# Mutations in a minibinder against EACC1

The target is the effector-associated constant component EACC1 from Streptomycetaceae. Every structure and every binding outcome described here is computed, not measured in a laboratory.

Target sequence: MDVRIRIECTDAAEGNAAELTEAFADWLGEDRAVAAHADIRKVRQPRNDGGMSGDVLSWISLGTSSGFSAAALAYSHLSYRASLPRRVQAATRLVIERGSTRVTIEGGSADDVSRIAQALGAAELAGPAASADPLA

Starting minibinder, the first incumbent: SKEEKEKKKIIEKGMKELLKVVKENLGGNPLGEEVGTSPVELFFSKLAKRDDLSVEEVKEKVEQFKEINDAFIEAIKNQ

Predicted complex (target, then binder):
Amino acid sequence: MDVRIRIECTDAAEGNAAELTEAFADWLGEDRAVAAHADIRKVRQPRNDGGMSGDVLSWISLGTSSGFSAAALAYSHLSYRASLPRRVQAATRLVIERGSTRVTIEGGSADDVSRIAQALGAAELAGPAASADPLA
Amino acid sequence: SKEEKEKKKIIEKGMKELLKVVKENLGGNPLGEEVGTSPVELFFSKLAKRDDLSVEEVKEKVEQFKEINDAFIEAIKNQ
Repeated sequence: MDVRIRIECTDAAEGNAAELTEAFADWLGEDRAVAAHADIRKVRQPRNDGGMSGDVLSWISLGTSSGFSAAALAYSHLSYRASLPRRVQAATRLVIERGSTRVTIEGGSADDVSRIAQALGAAELAGPAASADPLA
Repeated sequence: SKEEKEKKKIIEKGMKELLKVVKENLGGNPLGEEVGTSPVELFFSKLAKRDDLSVEEVKEKVEQFKEINDAFIEAIKNQ
């Protein structure tokens, strides 16, 4: 299953979305709970299509495999977000796209964790990664 | 330096406390203990490498992450 993820920033003075997205991809690659169960790729798109991406905007492409946990991704994002200055946190949001579904996450609440899981197609946080196909 | 020693102490204490909380709340969970411990280890590793934060800013980061950890545990338990 392929999922596209990026960090958007509503205040250019507080951060650069492409740089934040690249740093998040690196963060995910260092998180064993995520990286063990997903192929993480940095994707750049040509500038000229104002509907799909900003300037040279990077996407994170996740190729998820059996054992992938939406909860692990959600927590990894929350820990990355906490590592940023408060002003950067307030100006950033996580965008998840899967097929025709796009979800925007602006905080780190329990409800935001659930919304991330739903965007990844999980019915619950202990979903397919926990029960459907444990790696043995 | 006194300031560096104080920051290190705060970070070590915060990490130990959060790892304990994660293990107590997620240790028997089908998600696996690593789902909760890997982000804690990563966050504090990155925080420990920062030399641009005051003692008070380090304290604030630790408290902020504790709040986030509480929200995550709440989400897992209420699924």

## G36A and K46N

Q: Binder residues G36 and K46 both sit on helix 2. What happens when G36A adds a methyl group and K46N replaces a long, positive side chain with a shorter, neutral one?

A: Predicted affinity stays about level, and the incumbent is kept. K46 lies against target W27 and forms a salt bridge with target E30. N46 still touches W27 but, having no charge, gives up the salt bridge. At the other site, A36 makes fuller contact with target Y75 than G36 does. The small gain may offset the loss, though this mutant cannot separate the two.

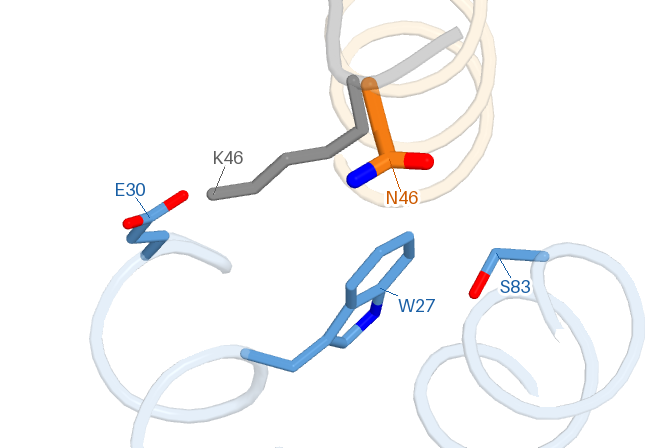
The K46N mutation, with the old side chain in gray, the new one in orange and target residues W27, E30 and S83 in blue. Dashes in these pictures mark polar contacts in a single prediction; some don't hold up in repeat predictions, and the text doesn't count them.

## L42A, Q64L and A75S

Q: L42A trims a large nonpolar side chain on helix 2. On helix 3, Q64L turns a polar residue nonpolar and A75S does the reverse. How does the binder cope with all three?

A: It is predicted to bind far worse, so the incumbent stays. L42 covers target W27, E30 and D31, while A42 holds no lasting contact with the target. L64 trades contact with R86 and a hydrogen bond to Q89 for packing on A82. S75 only brushes S114, where A75 rests on A110 and V113. The lost nonpolar bulk at position 42 is a likely contributor, but the three mutations arrive together and none can be blamed alone.

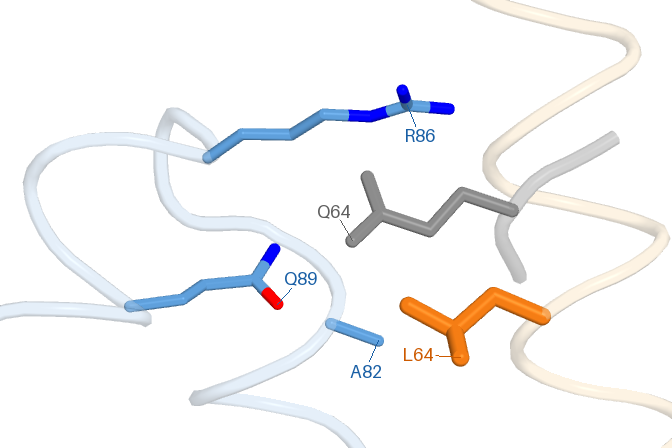
The Q64L mutation beside target residues A82, R86 and Q89.

## K9E and A75F

Q: K9E reverses a charge on helix 1, and A75F puts a large aromatic ring near the end of helix 3. Does either matter?

A: Together they leave predicted affinity roughly unchanged, and the incumbent remains. Neither K9 nor E9 has a steady contact with the target. F75 keeps target V113 and adds S114, but lets go of A110. Elsewhere, binder E34 loses its salt bridge with target R32, and Q64 no longer rests on R86. The ring's added nonpolar surface may be balanced by these losses.

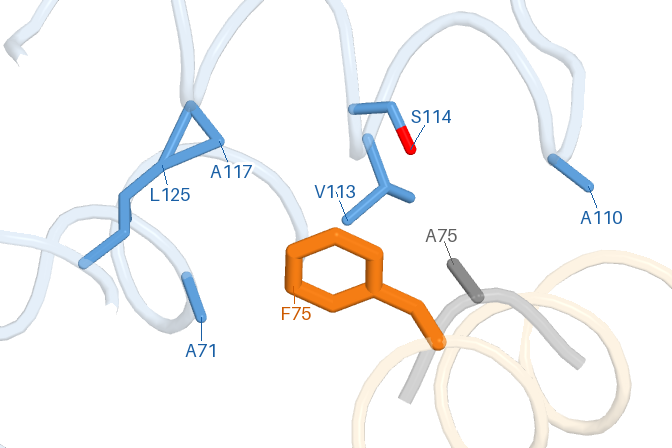
The A75F mutation, drawn with target residues A71, A110, V113, S114, A117 and L125.

## E41Y and E60Q

Q: Two negative charges disappear here: E41Y on helix 2 brings in an aromatic ring, and E60Q at helix 3 keeps a similar size. How much does the binder depend on those charges?

A: Very little, by this prediction: the mutant ranks about even with the incumbent, which is retained. E41 forms a salt bridge with target R32, and Y41 finds no stable partner. E60 pairs with target R86, whereas the neutral Q60 merely grazes it. Binder S38 picks up a hydrogen bond to the backbone of target A33, which may compensate in part.

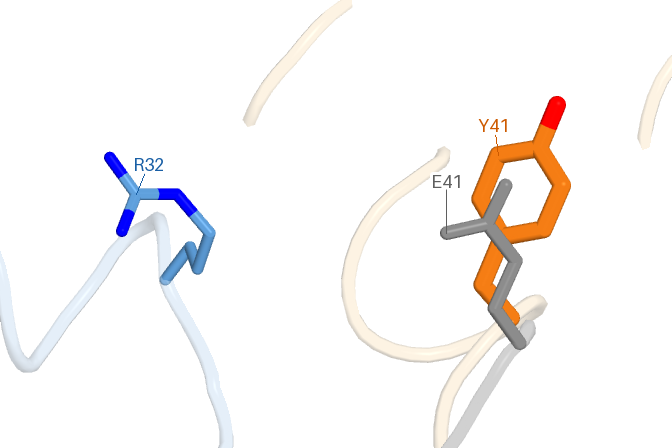
The E41Y mutation next to target residue R32.

## F43Y, Q64F and Q79R

Q: F43Y adds a hydroxyl to a helix 2 ring, Q64F places a ring on helix 3, and Q79R puts a positive charge at the C-terminal end. What is the combined effect?

A: There is no clear change in predicted affinity, and the incumbent holds its place. Y43 still packs on target A82 and S83 but leaves S79. F64 covers A82, R86 and Q89, losing only the hydrogen bond that Q64 makes to Q89. R79 gives up L125 and A126 for a faint touch on E124. The extra nonpolar contact at position 64 plausibly pays for what is lost elsewhere.

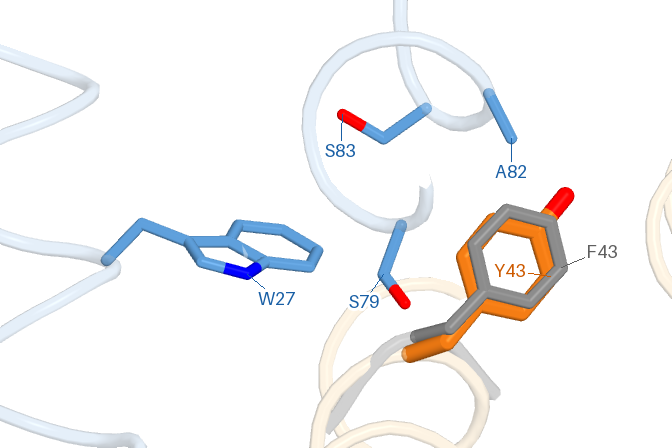
The F43Y mutation among target residues W27, S79, A82 and S83.

## S38A, L42A and F65I

Q: All three mutations reduce something: S38A removes a hydroxyl and L42A removes bulk on helix 2, while F65I replaces a ring on helix 3 with a smaller branched side chain. Can the interface absorb them?

A: Not according to the model; predicted affinity decreases and the incumbent stays. A38 exchanges hydrogen bonds to target D31 and the backbone of R32 for packing on R32 and A33. A42 again loses W27, E30 and D31. I65 keeps S79 but drops Y75. Shrinking two nonpolar side chains probably hurts, although the mutant does not show how the cost divides.

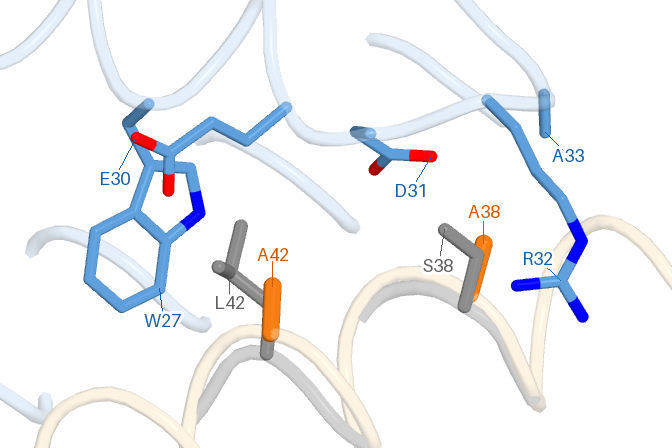
The S38A and L42A mutations with target residues W27, E30, D31, R32 and A33.

## L42K and F72H

Q: L42K introduces a positive charge on helix 2, and F72H swaps a nonpolar ring on helix 3 for a more polar one. Could a new charge make up for lost greasiness?

A: This mutant is predicted to bind far worse, leaving the incumbent in place. K42 does gain a salt bridge with target E30 and keeps contact with W27, but it leaves D31. H72 retains only Y75, where F72 also meets A71 and V113. The whole binder shifts on the target, so contacts change at several other positions too. The loss of nonpolar surface is a reasonable suspect, yet the mutations cannot be told apart.

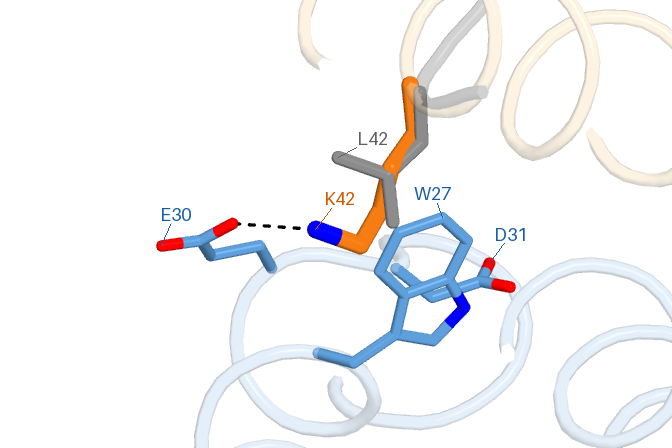
The L42K mutation near target residues W27, E30 and D31.

## Q64F, F65I and A75S

Q: Three helix 3 positions change at once: Q64F gains a ring, F65I loses one, and A75S turns slightly polar. Where does the balance fall?

A: On the losing side, since predicted affinity drops and the incumbent is kept. F64 touches only target A82 here, without R86 or Q89. I65 holds S79 but not Y75, and S75 barely reaches V113 after losing A110. Q64F appears without a penalty in an earlier mutant, so suspicion leans towards F65I, A75S or the pair, perhaps through reduced nonpolar contact.

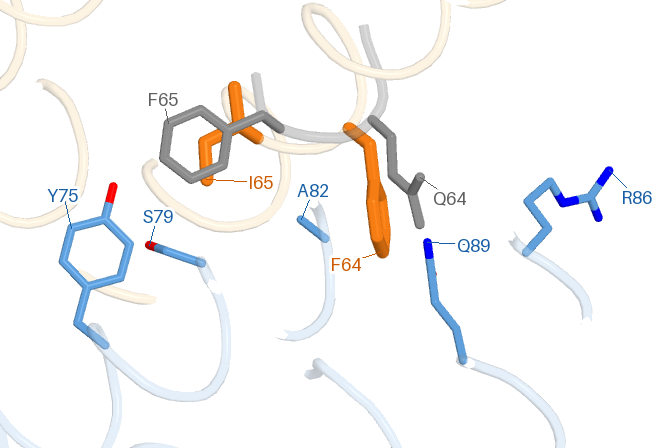
The Q64F and F65I mutations with target residues Y75, S79, A82, R86 and Q89.

## G36V, Q64Y and Q79L

Q: G36V adds a branched side chain on helix 2, Q64Y brings a ring with a hydroxyl to helix 3, and Q79L makes the C-terminal end nonpolar. Do they help?

A: The model sees no real difference, so the incumbent carries on. V36 touches target Y75 as lightly as G36 does. Y64 packs on A82, R86 and Q89 and keeps the hydrogen bond to Q89, which fits a side chain that is both aromatic and polar. L79, however, loses L125 and A126 and makes only slight contact with A110, V113 and S114.

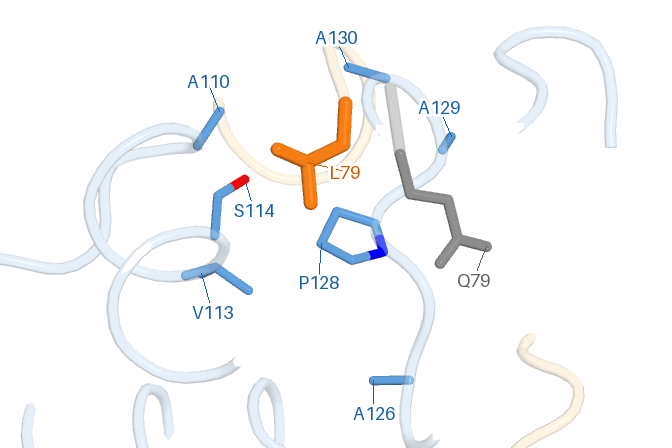
The Q79L mutation, with target residues A110, V113, S114, A126, P128, A129 and A130.

## L31N, V40I and E60Q

Q: L31N makes the start of the helix 2 contact region polar, V40I lengthens a nonpolar side chain further along, and E60Q removes a charge on helix 3. Does the binder notice?

A: Hardly: predicted affinity is about the same, and the incumbent is unchanged. N31 leaves target A71 and only skims G67. I40 gains firmer contact with Y75, as its extra length might allow. Q60 loses the salt bridge to R86, a loss that also goes unpunished alongside E41Y.

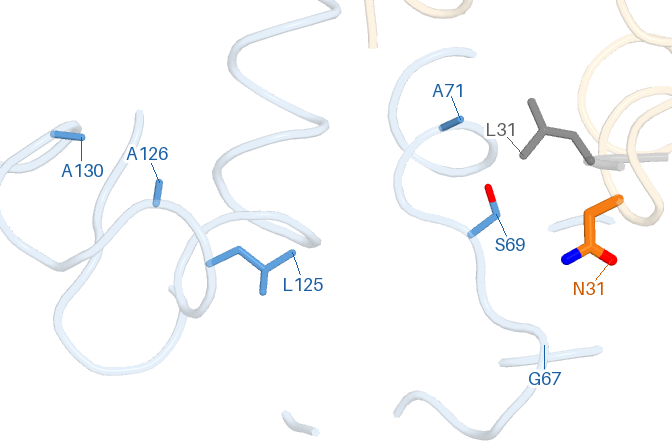
The L31N mutation, shown with target residues G67, S69, A71, L125, A126 and A130.

## E34D, I68N and Q79S

Q: E34D shortens an acidic side chain on helix 2, I68N places a polar group in the middle of helix 3, and Q79S trims the C-terminal end. Is that tolerated?

A: It is, with predicted affinity close to the incumbent's, though not enough to replace it. D34 keeps its negative charge and its salt bridge with target R32. N68 loses A82 but stays on L78 and hydrogen bonds to that residue's backbone, which may repay some of the lost nonpolar contact. S79 has no lasting contact with the target.

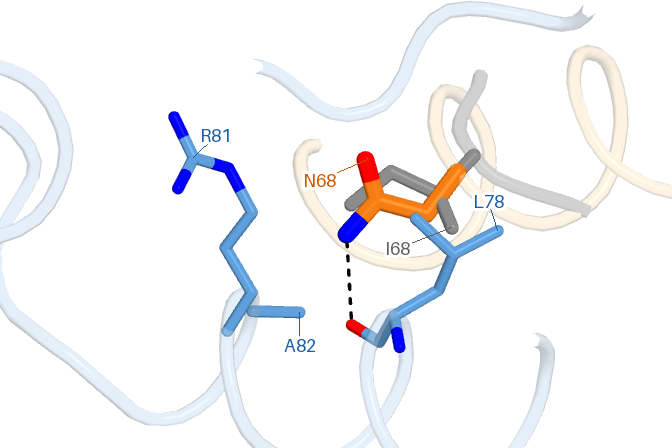
The I68N mutation beside target residues L78, R81 and A82.

## E74L, A75L and Q79Y

Q: The end of the binder becomes much more nonpolar, with E74L and A75L on helix 3 and Q79Y just beyond it. Is more hydrophobic bulk enough?

A: No gain appears; the mutant is predicted to bind worse, and the incumbent stays. L74 loses target A110, and Y79 loses L125 and A126, neither finding a steady replacement. L75 keeps V113 but not A110. Added bulk seems to help only where it actually meets the target, and here little of it does.

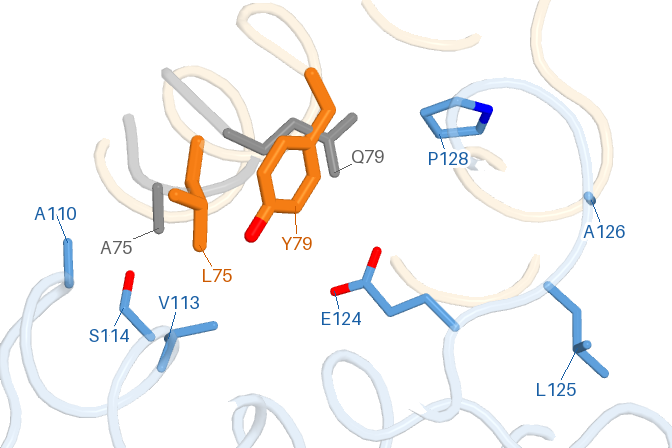
The A75L and Q79Y mutations with target residues A110, V113, S114, E124, L125, A126 and P128.

## L31M, E60P and E74R

Q: L31M swaps one nonpolar side chain for a more flexible one on helix 2. E60P and E74R remove negative charges from helix 3, the second adding a positive one. What follows?

A: Predicted affinity is essentially flat, and the incumbent survives. M31 slips from target A71 to a light touch on G67. P60 cannot form the salt bridge with R86, and R74 loses A110. None of these contacts appears to carry much weight in the prediction.

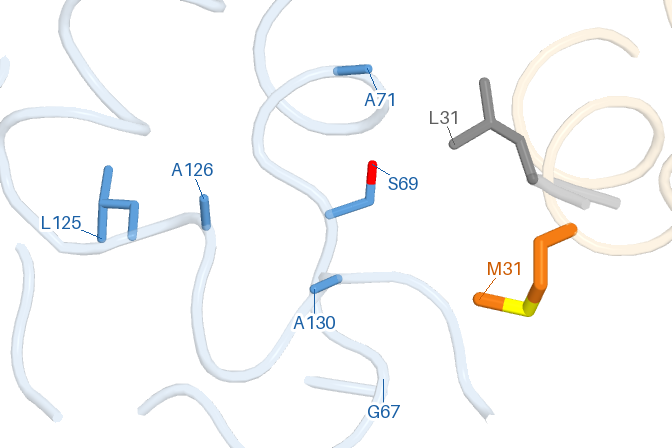
The L31M mutation near target residues G67, S69, A71, L125, A126 and A130.

## F43M, E60Y and F65R

Q: F43M replaces a ring on helix 2 with a flexible chain. On helix 3, E60Y adds a ring and F65R substitutes a positive charge for one. How does this trade work out?

A: Poorly, as predicted affinity decreases and the incumbent remains. M43 gains target W27 but gives up A82 and S83. R65 abandons Y75 and S79 for A82, while Y60 still rests on R86 without a salt bridge. Putting a charge where a nonpolar ring had been is a plausible cause, but F43M may share it.

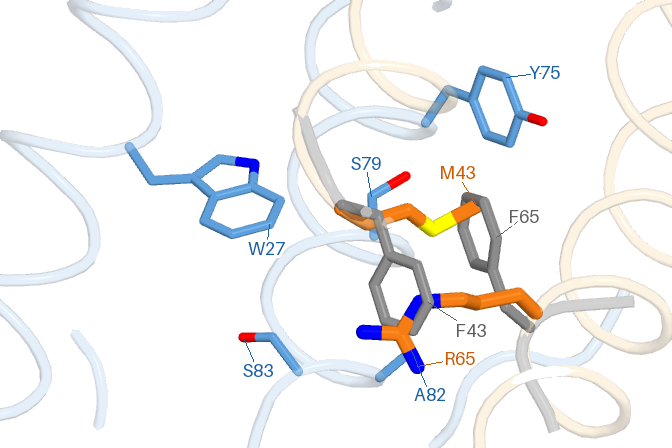
The F43M and F65R mutations among target residues W27, Y75, S79, A82 and S83.

## S38A and P39T

Q: Two neighbours on helix 2 change: S38A removes a hydroxyl, and P39T introduces one in place of a proline ring. Does the exchange pay?

A: Yes, the mutant is predicted to bind better and becomes the new incumbent. A38 loses the hydrogen bonds S38 makes to target D31 and the backbone of R32, and packs on R32 and A33 instead. T39 takes up a hydrogen bond to D31 while staying against Y75. Polar contact with D31 is thus kept, which may be why losing the serine is affordable. The gain belongs to the pair.

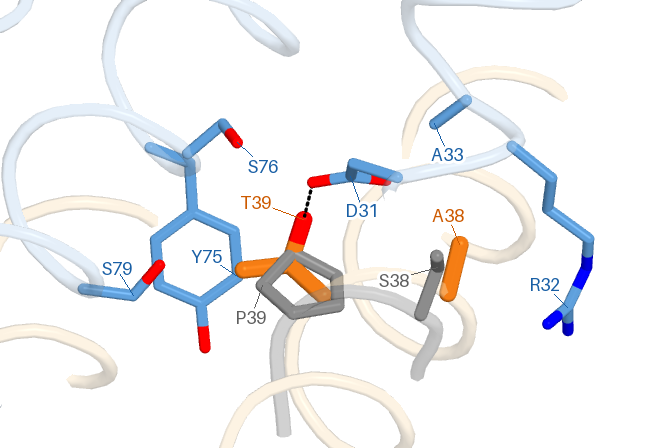
The P39T and S38A mutations with target residues D31, R32, A33, Y75, S76 and S79.

## G36A, V40A and A75F

Q: Building on A38 and T39, G36A and V40A make small nonpolar changes on helix 2, while A75F returns the large ring to helix 3. What does the new background make of them?

A: Predicted affinity increases again, and this mutant takes over as the incumbent. F75 now spreads over target A71, V113, S114 and A117, where A75 meets A110 and V113. A36 still only grazes Y75, and A40 has no steady contact. The ring's broad nonpolar surface is the likeliest source of the gain, but no mutant tests it alone.

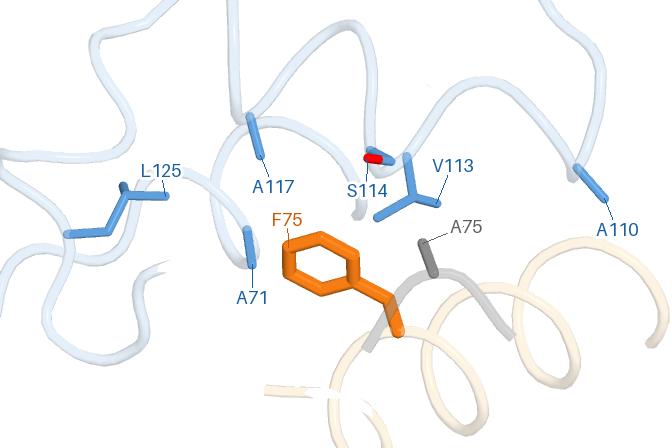
The A75F mutation with target residues A71, A110, V113, S114, A117 and L125.

## L42K, K46L and F75Y

Q: L42K and K46L exchange the residue types of two helix 2 positions, and F75Y adds a hydroxyl to the new ring on helix 3. Does the interface accept the rearrangement?

A: The mutant is predicted to bind far worse, and the incumbent stands. K42 keeps target W27 and hydrogen bonds to its backbone, but loses E30 and D31. L46 also keeps W27, yet cannot form the salt bridge with E30. Y75 holds all four of F75's contacts, so its contacts do not explain the drop. The exchange on helix 2 looks more suspect.

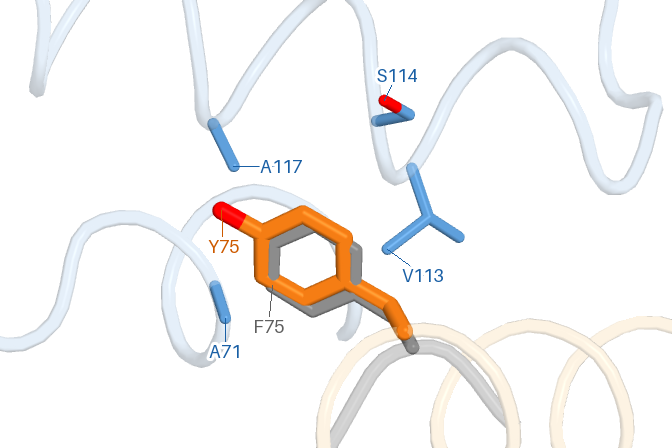
The F75Y mutation beside target residues A71, V113, S114 and A117.

## The final design

The best design is the incumbent carrying G36A, S38A, P39T, V40A and A75F. It is predicted to bind far better than the starting minibinder.

Final sequence: SKEEKEKKKIIEKGMKELLKVVKENLGGNPLGEEVATATAELFFSKLAKRDDLSVEEVKEKVEQFKEINDAFIEFIKNQ

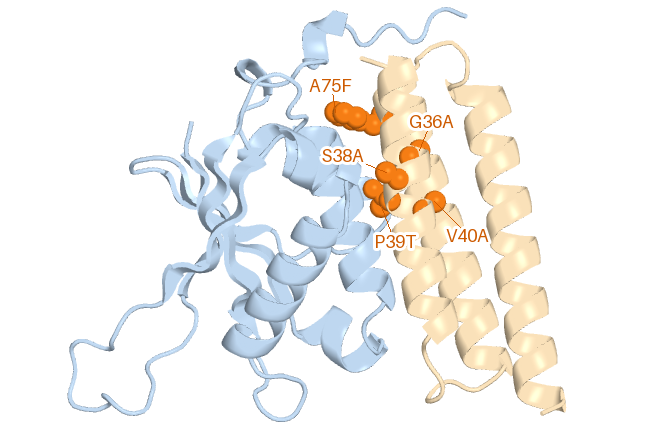
The whole final complex, with the target in pale blue, the binder in pale orange and the side chains that differ from the start as orange spheres.

## What this target wants from a binder

Q: Which binder positions carry the interface, what should they hold, and what is best avoided?

A: The predictions favor two helices presenting a nonpolar face with polar contacts around it. On helix 2, position 42 suits leucine, which covers target W27, E30 and D31; every mutant with alanine or lysine there ranks worse or far worse, always alongside other mutations. Phenylalanine at 43 serves well, and tyrosine is tolerated. Lysine at 46 can pair with E30, though asparagine costs little in one mutant. Alanine at 38 with threonine at 39 is a favored pair.

On helix 3, aromatic residues at 65 and 72 look worth keeping, since the mutants that replace them all fare worse, again in company. Position 75 favors phenylalanine in the final background, where it reaches A71, V113, S114 and A117; serine and leucine appear only in losing mutants. Position 64 accepts glutamine or an aromatic ring without a clear gain.

The salt bridges from E41 to R32 and from E60 to R86 seem dispensable, as does the contact made by Q79. The predictions therefore advise against trimming or charging the nonpolar centre, and against adding bulk where it meets no target surface.